# Seventy-seven residues against a phosphatase: a binder, swap by swap

The target is a HAD family phosphatase from Chloroflexota, and the binder is a small helical protein. No laboratory binding data stand behind what follows: every structure and every outcome is computed.

Target sequence: MAQSQQKFVAAIFDMDGLMLDTERIYHRVWQAAGRELGYEISDETMLATTGRTFPDGYRLVQEACGPDFPMAVFQALWPVHWHDDVSRNGIPQKPGLLELLDWIDEIGLAKAVATSTTRDEALFTLRAGGIAHRFTTVVTGDQIVHGKPAPDIYLLTAERLGVEPARCVAFEDSEAGVLAAAAAGMYTIMVPDTKAPSPAVAARAAYVAPTLHEARALVLRLWQGATS
Starting binder: MFFLETLEAFAKVFKELGNDEVYEFVLKVIEAKRKGNVDFEEIEKSIKKLEEKNKDNKYYRYLVKLLEFMIEIFKLR

The starting binder lays helices 1 and 4 against the target. From helix 1, F2 meets target residues F54 and W78, F3 meets H83, and F10 meets A76 and V80. From helix 4, Y62 hydrogen-bonds to E36, L66 touches V80, and F69 sits by H83 and D84. K33, on helix 2, forms a salt bridge with D120. At the chain ends, M1 makes a backbone hydrogen bond to T118, while R77 pairs with D120 but lies near the like-charged R119.

Each mutant below is compared with the current lead, the best design so far.

## 1. F2H, F3L and F10M

Does the mutant with F2H, F3L and F10M on helix 1 hold the target more tightly? Seemingly not; its predicted grip loosens greatly. H2 loses F54 and W78, L3 loses H83, and M10 keeps A76 but not V80. Histidine is more polar than phenylalanine, which may suit the W78 surface poorly, though the three swaps can't be separated. The start remains the lead.

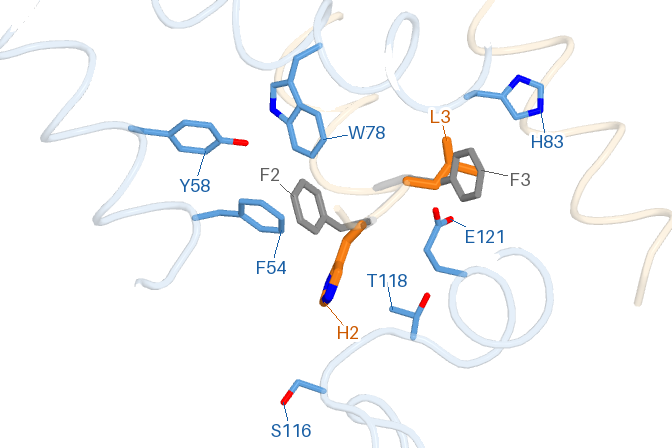
F2H and F3L near target residues F54, W78, H83 and T118, with the old side chains gray, the new ones orange and the target's residues blue. In every panel, a dashed line is a polar contact in that particular model; some don't hold up in repeat predictions, and the text doesn't count them.

## 2. M1S and K65S

Does swapping M1S at the N-terminus and K65S on helix 4 improve binding? No, the prediction is a large regression. S1 no longer makes the backbone hydrogen bond to T118, and S65 all but loses V80, perhaps because serine is too short to replace lysine's long chain. L66 also lets go of V80. Neither swap can be blamed alone, and the lead is unchanged.

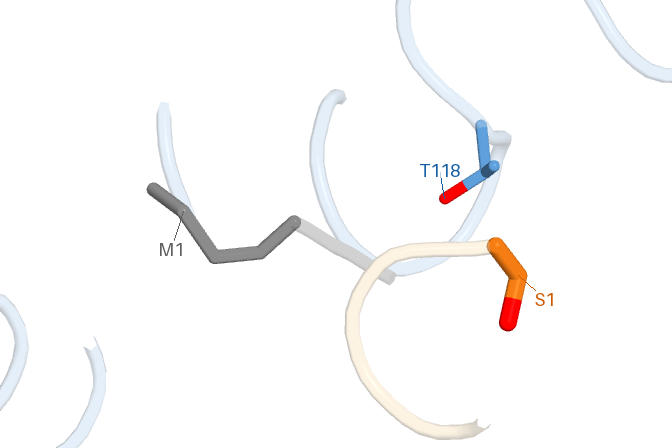
M1S near target residue T118, with the old binder laid onto the new pose.

## 3. M1S, F10W and L66F

What happens to binding when M1S returns, joined by F10W on helix 1 and L66F on helix 4? It likely goes up. W10 still touches A76 and adds a side-chain hydrogen bond to that residue's backbone; tryptophan pairs a broad aromatic surface with a polar NH, a plausible advantage here. F66 meets P79 instead of V80, and E72 now hydrogen-bonds to H83. S1 still has little contact with T118. All three swaps carry forward, their credit shared.

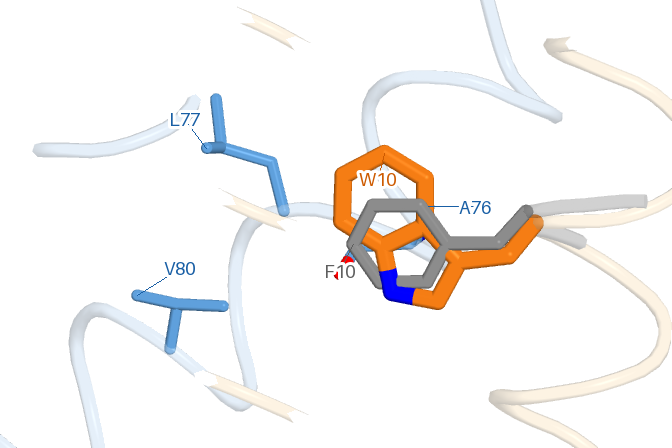
F10W near target residues A76, L77 and V80.

## 4. F3T and R77K

Do F3T on helix 1 and R77K at the C-terminus damage binding? They don't; predicted binding is stable. T3 gives up the contact F3 had with D120, at no visible cost in this pair. K77 keeps the salt bridge to D120, as expected when one positive charge replaces another. With no gain, neither swap is kept.

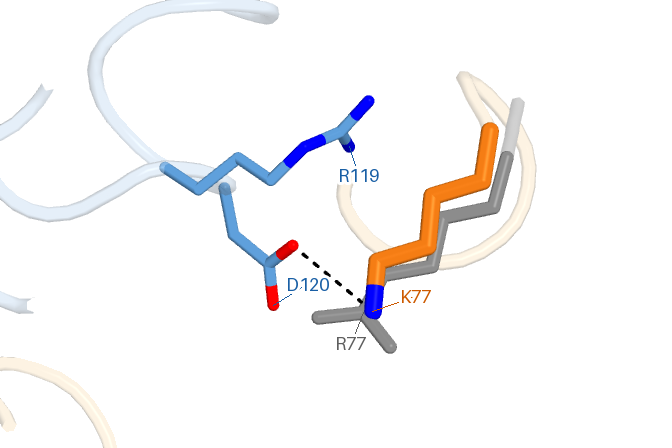
R77K near target residues R119 and D120.

## 5. F2Y and K58Y

How does a mutant with F2Y on helix 1 and K58Y on helix 4 bind, compared with the current lead? Far more weakly, by prediction. In the lead, F2 lies against W78, P79 and E121, while K58 has no lasting contact. For the mutant, the model settles on no reliable placement, so contacts can't explain the loss or say which tyrosine matters. The lead stands.

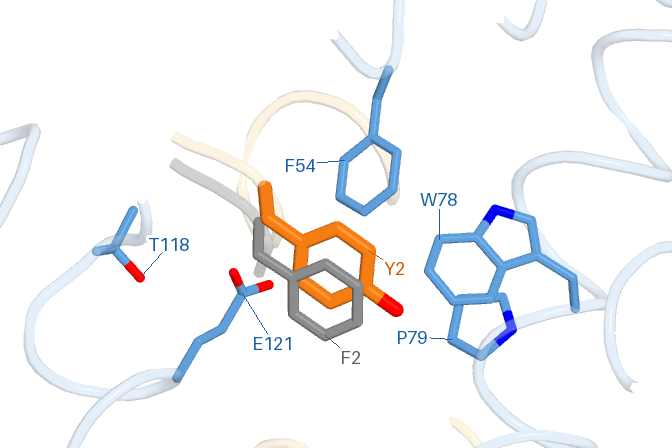
F2Y near target residues F54, W78, P79 and E121.

## 6. F3Y, F69L and E72Q

Is it favourable to combine F3Y on helix 1 with F69L and E72Q on helix 4? No, it is predicted to be strongly unfavourable. Y3 actually gains hydrogen bonds to H83 and E121. But L69 keeps only H83, losing W82 and F124, and Q72 loses its hydrogen bond to H83. Leucine lacks the aromatic ring that F69 offers W82 and F124, which may contribute. The lead keeps F3, F69 and E72.

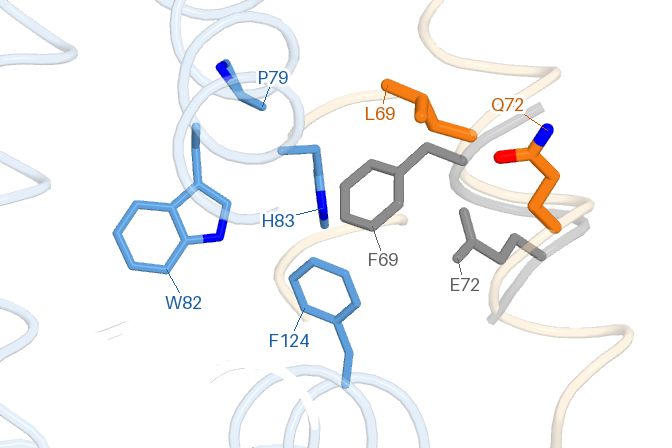
F69L and E72Q near target residues P79, W82, H83 and F124.

## 7. F2R and K33R

Does a mutant with F2R on helix 1 and K33R on helix 2 hold on more tightly? Seemingly not; its predicted grip loosens. R2 gains a salt bridge to E121 and reaches F54, but leaves P79. R33 nearly loses D120, despite keeping lysine's positive charge. One possible reason is that a charged side chain at position 2 is a poor match for nonpolar surface around W78 and P79. Neither swap is retained.

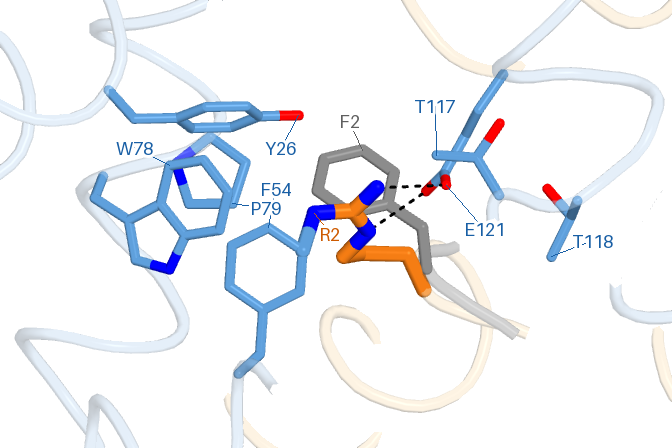
F2R near target residues F54, W78, P79 and E121.

## 8. I73A and R77S

Do I73A on helix 4 and R77S at the C-terminus represent an improvement? Yes, a predicted one. The smaller A73 still meets D120 and F124. S77 loses the salt bridge to D120 but stays against D120 and R119; removing a positive charge near R119 may ease repulsion. F2 and F3 also gain backbone hydrogen bonds to E121. Both swaps join the lead, with no way to divide the credit.

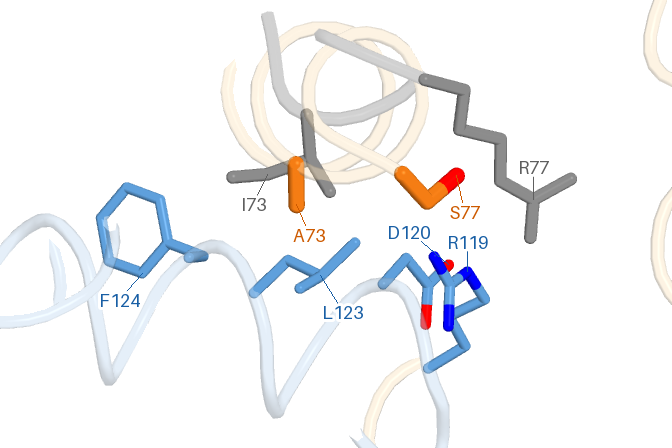
I73A and R77S near target residues R119, D120, L123 and F124.

## 9. F66Y and E72D

What happens to binding with F66Y and E72D, both on helix 4? It likely goes down, and by a lot. Y66 still touches P79, so its contacts offer no explanation. D72 loses both the hydrogen bond to H83 and the contact with F124. Aspartate keeps the negative charge but is one carbon shorter, perhaps too short to reach. The lead stays as it was.

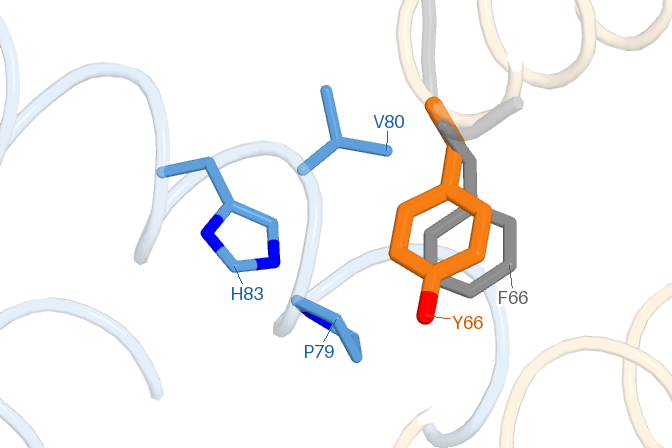
F66Y near target residues P79, V80 and H83.

## 10. E5Y, F66V and E72A

Does combining E5Y on helix 1 with F66V and E72A on helix 4 damage binding? It does; predicted binding suffers badly. Position 5 has no lasting target contact before or after. V66 loses P79 and only grazes V80, while A72 loses H83 and F124, as might be expected of side chains this small. The backbone hydrogen bonds from F2 and F3 to E121 vanish too. None of these swaps is adopted.

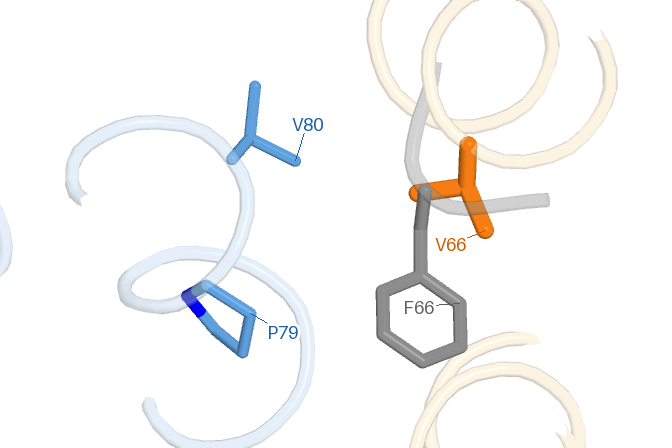
F66V near target residues P79 and V80.

## 11. F2M and K33R

How does the mutant with F2M on helix 1 and K33R on helix 2 compare with the current lead? It is predicted to bind more tightly. M2 keeps W78, P79 and E121, including the backbone hydrogen bond to E121; like phenylalanine, methionine is nonpolar, which plausibly suits this surface. R33 holds the salt bridge to D120. S1 gains a hydrogen bond to E121, and L76 reaches L123. Both swaps carry forward, though neither is tested alone.

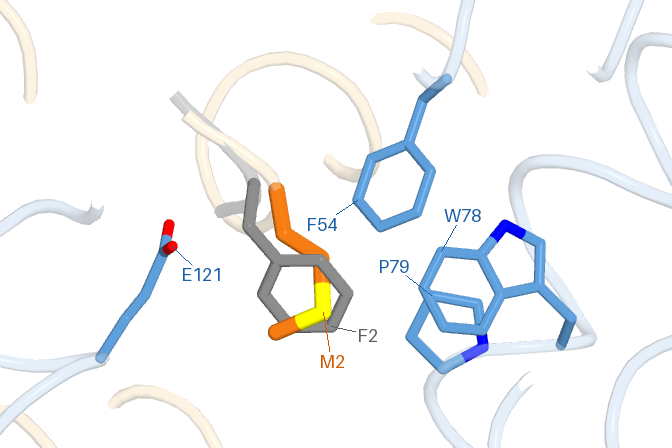
F2M near target residues F54, W78, P79 and E121.

## 12. A9I and L76F

Are A9I on helix 1 and L76F on helix 4 favourable together? No, they are predicted to be strongly unfavourable. I9 keeps Q75 and A76 and even adds A72, so extra contact there doesn't rescue the pair. F76 keeps R127 but loses L123 and F124, perhaps because the rigid ring fits less well than leucine. The lead keeps A9 and L76.

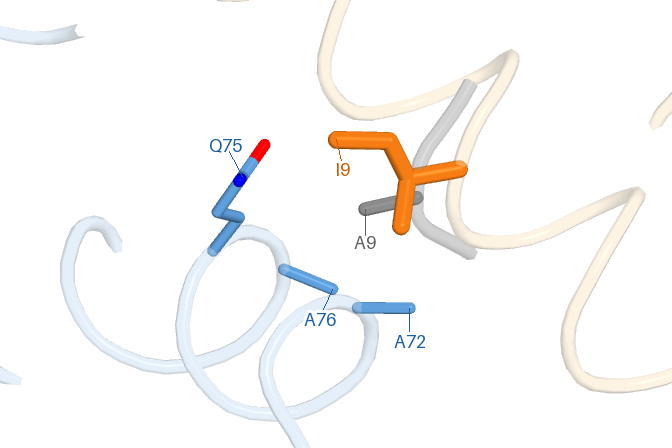
A9I near target residues A72, Q75 and A76.

## 13. K12I, F66W and F69I

Does a mutant with K12I on helix 1, plus F66W and F69I on helix 4, hold the target more tightly? Seemingly not; its predicted grip loosens. I12 still touches A72, and W66 spreads over P79, V80 and H83. Yet I69 loses W82 and F124, possibly for want of an aromatic ring, and E72 loses both its contacts. The lead is unchanged.

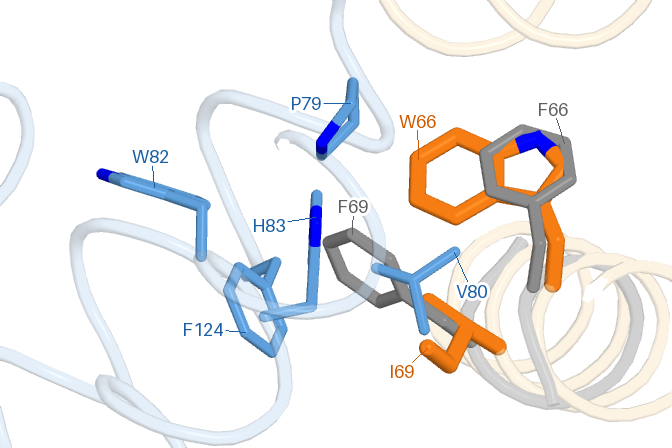
F66W and F69I near target residues P79, V80, W82, H83 and F124.

## 14. W10L and R33E

Do W10L on helix 1 and R33E on helix 2 improve binding? No, the prediction is a regression. L10 still touches A76 but cannot make tryptophan's side-chain hydrogen bond. E33 loses D120, as expected when two negative charges face each other. S77 gains a hydrogen bond to D120, which evidently doesn't compensate. W10 and R33 stay.

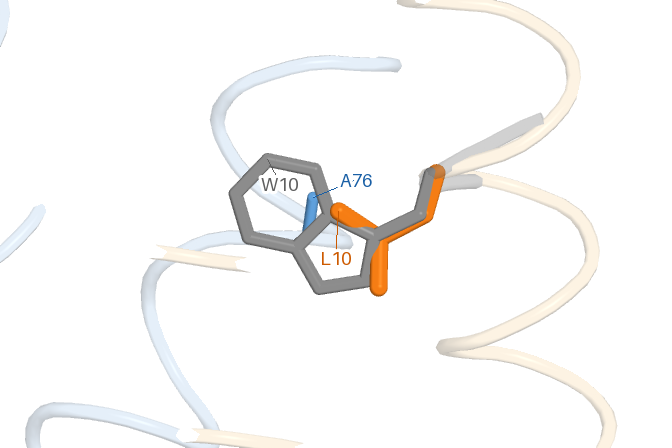
W10L near target residue A76.

## 15. M2K, F3Y and R33Y

What happens to binding with M2K and F3Y on helix 1 and R33Y on helix 2? It likely drops sharply. K2 keeps W78 and E121 but loses P79. Y3 keeps D120 and E121 and adds a backbone hydrogen bond to E121. Y33 has no positive charge to pair with D120, a likely part of the loss. The lead again stands.

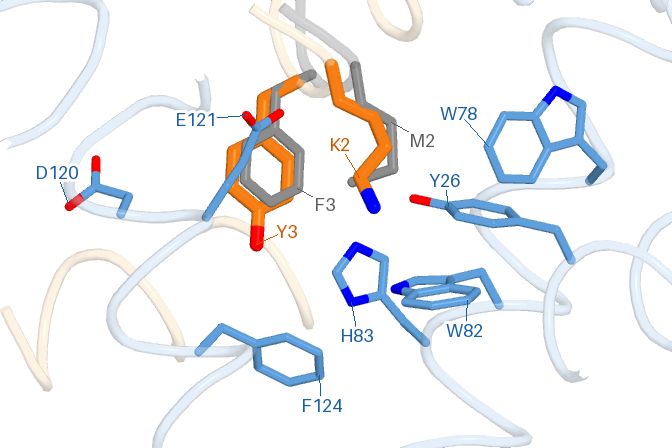
M2K and F3Y near target residues W78, H83, D120 and E121.

## 16. Y62V and F69Y

Do Y62V and F69Y, both on helix 4, damage binding? They do; the predicted loss is large. V62 keeps V80 but gives up E36 and L77, and having no hydroxyl, it can't replace tyrosine's hydrogen bond to E36. Y69 gains one to D84 but loses W82 and F124. Both original residues remain in the lead.

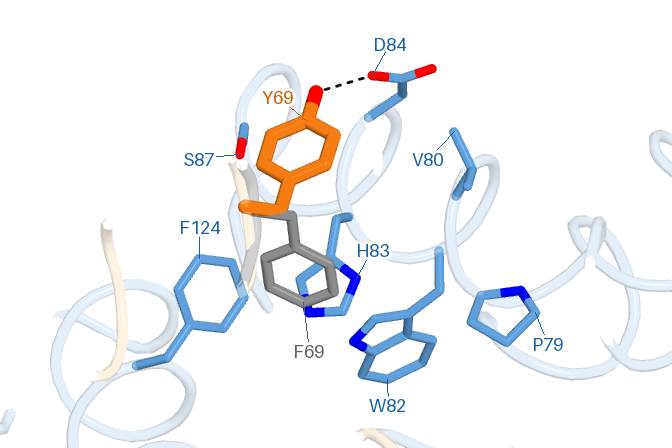
F69Y near target residues W82, H83, D84 and F124.

## 17. A9D and F66S

How does a mutant with A9D on helix 1 and F66S on helix 4 bind beside the current lead? Much more weakly, by prediction. D9 still touches Q75 and A76, so its contacts don't reveal a cost. S66 loses P79 and only brushes V80; a small polar side chain is a weak stand-in for phenylalanine. S1 and M2 also lose their hydrogen bonds to E121. Neither swap is kept.

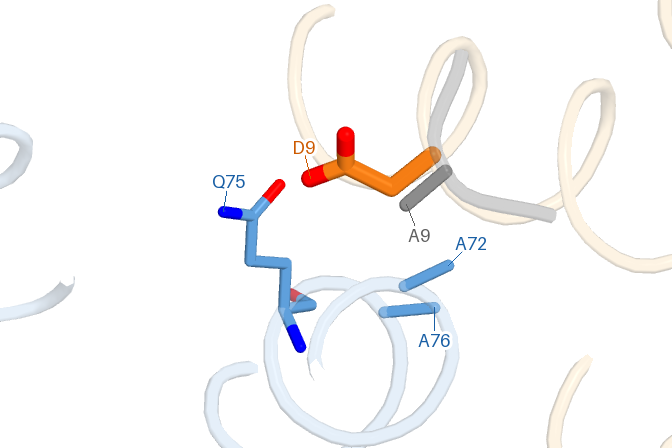
A9D near target residues A72, Q75 and A76.

## The best design

The overall best is the mutant that brought in F2M and K33R, on top of M1S, F10W, L66F, I73A and R77S. It is predicted to bind far better than the start, with a confidently modelled interface.

Final binder: SMFLETLEAWAKVFKELGNDEVYEFVLKVIEARRKGNVDFEEIEKSIKKLEEKNKDNKYYRYLVKFLEFMIEAFKLS

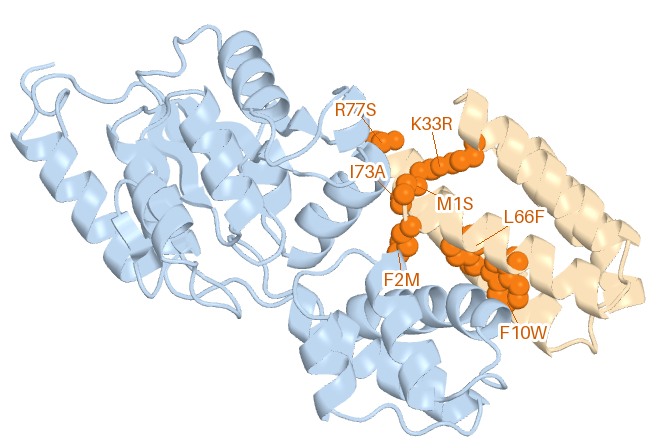
The whole final complex, with the target pale blue, the binder pale orange and the side chains that differ from the start shown as orange spheres.

## What this target wants from a binder

Most swaps were tested in company, so these are leanings in the predictions, not rules. At position 2, facing W78 and P79, they favor a nonpolar side chain, phenylalanine or better methionine; mutants with histidine, tyrosine, arginine or lysine there all lose. Position 10 favors tryptophan, which can touch A76 and hydrogen-bond to its backbone. Position 9 favors small, uncharged alanine beside Q75 and A76.

On helix 4, phenylalanine is the best choice seen at 66, against P79, and at 69, among W82, H83 and F124. Y62 is worth keeping for E36, L77 and V80, and L76 for L123 and F124. E72 appears to need its full length and its charge to hold H83: aspartate, glutamine and alanine all lose that contact, each in a losing mutant.

Position 33 favors a positive charge facing D120; glutamate and tyrosine lose the salt bridge. Near R119, alanine at 73 with serine at 77 does well as a pair. Position 3 is less clear: threonine costs nothing visible alongside R77K, while leucine and tyrosine appear only in losing combinations.

What to avoid, then, is charge or added polarity at position 2, small side chains at 66, and loss of the aromatic ring at 69. A new contact is no guarantee either: several losing mutants gain hydrogen bonds or salt bridges while giving up established contacts elsewhere.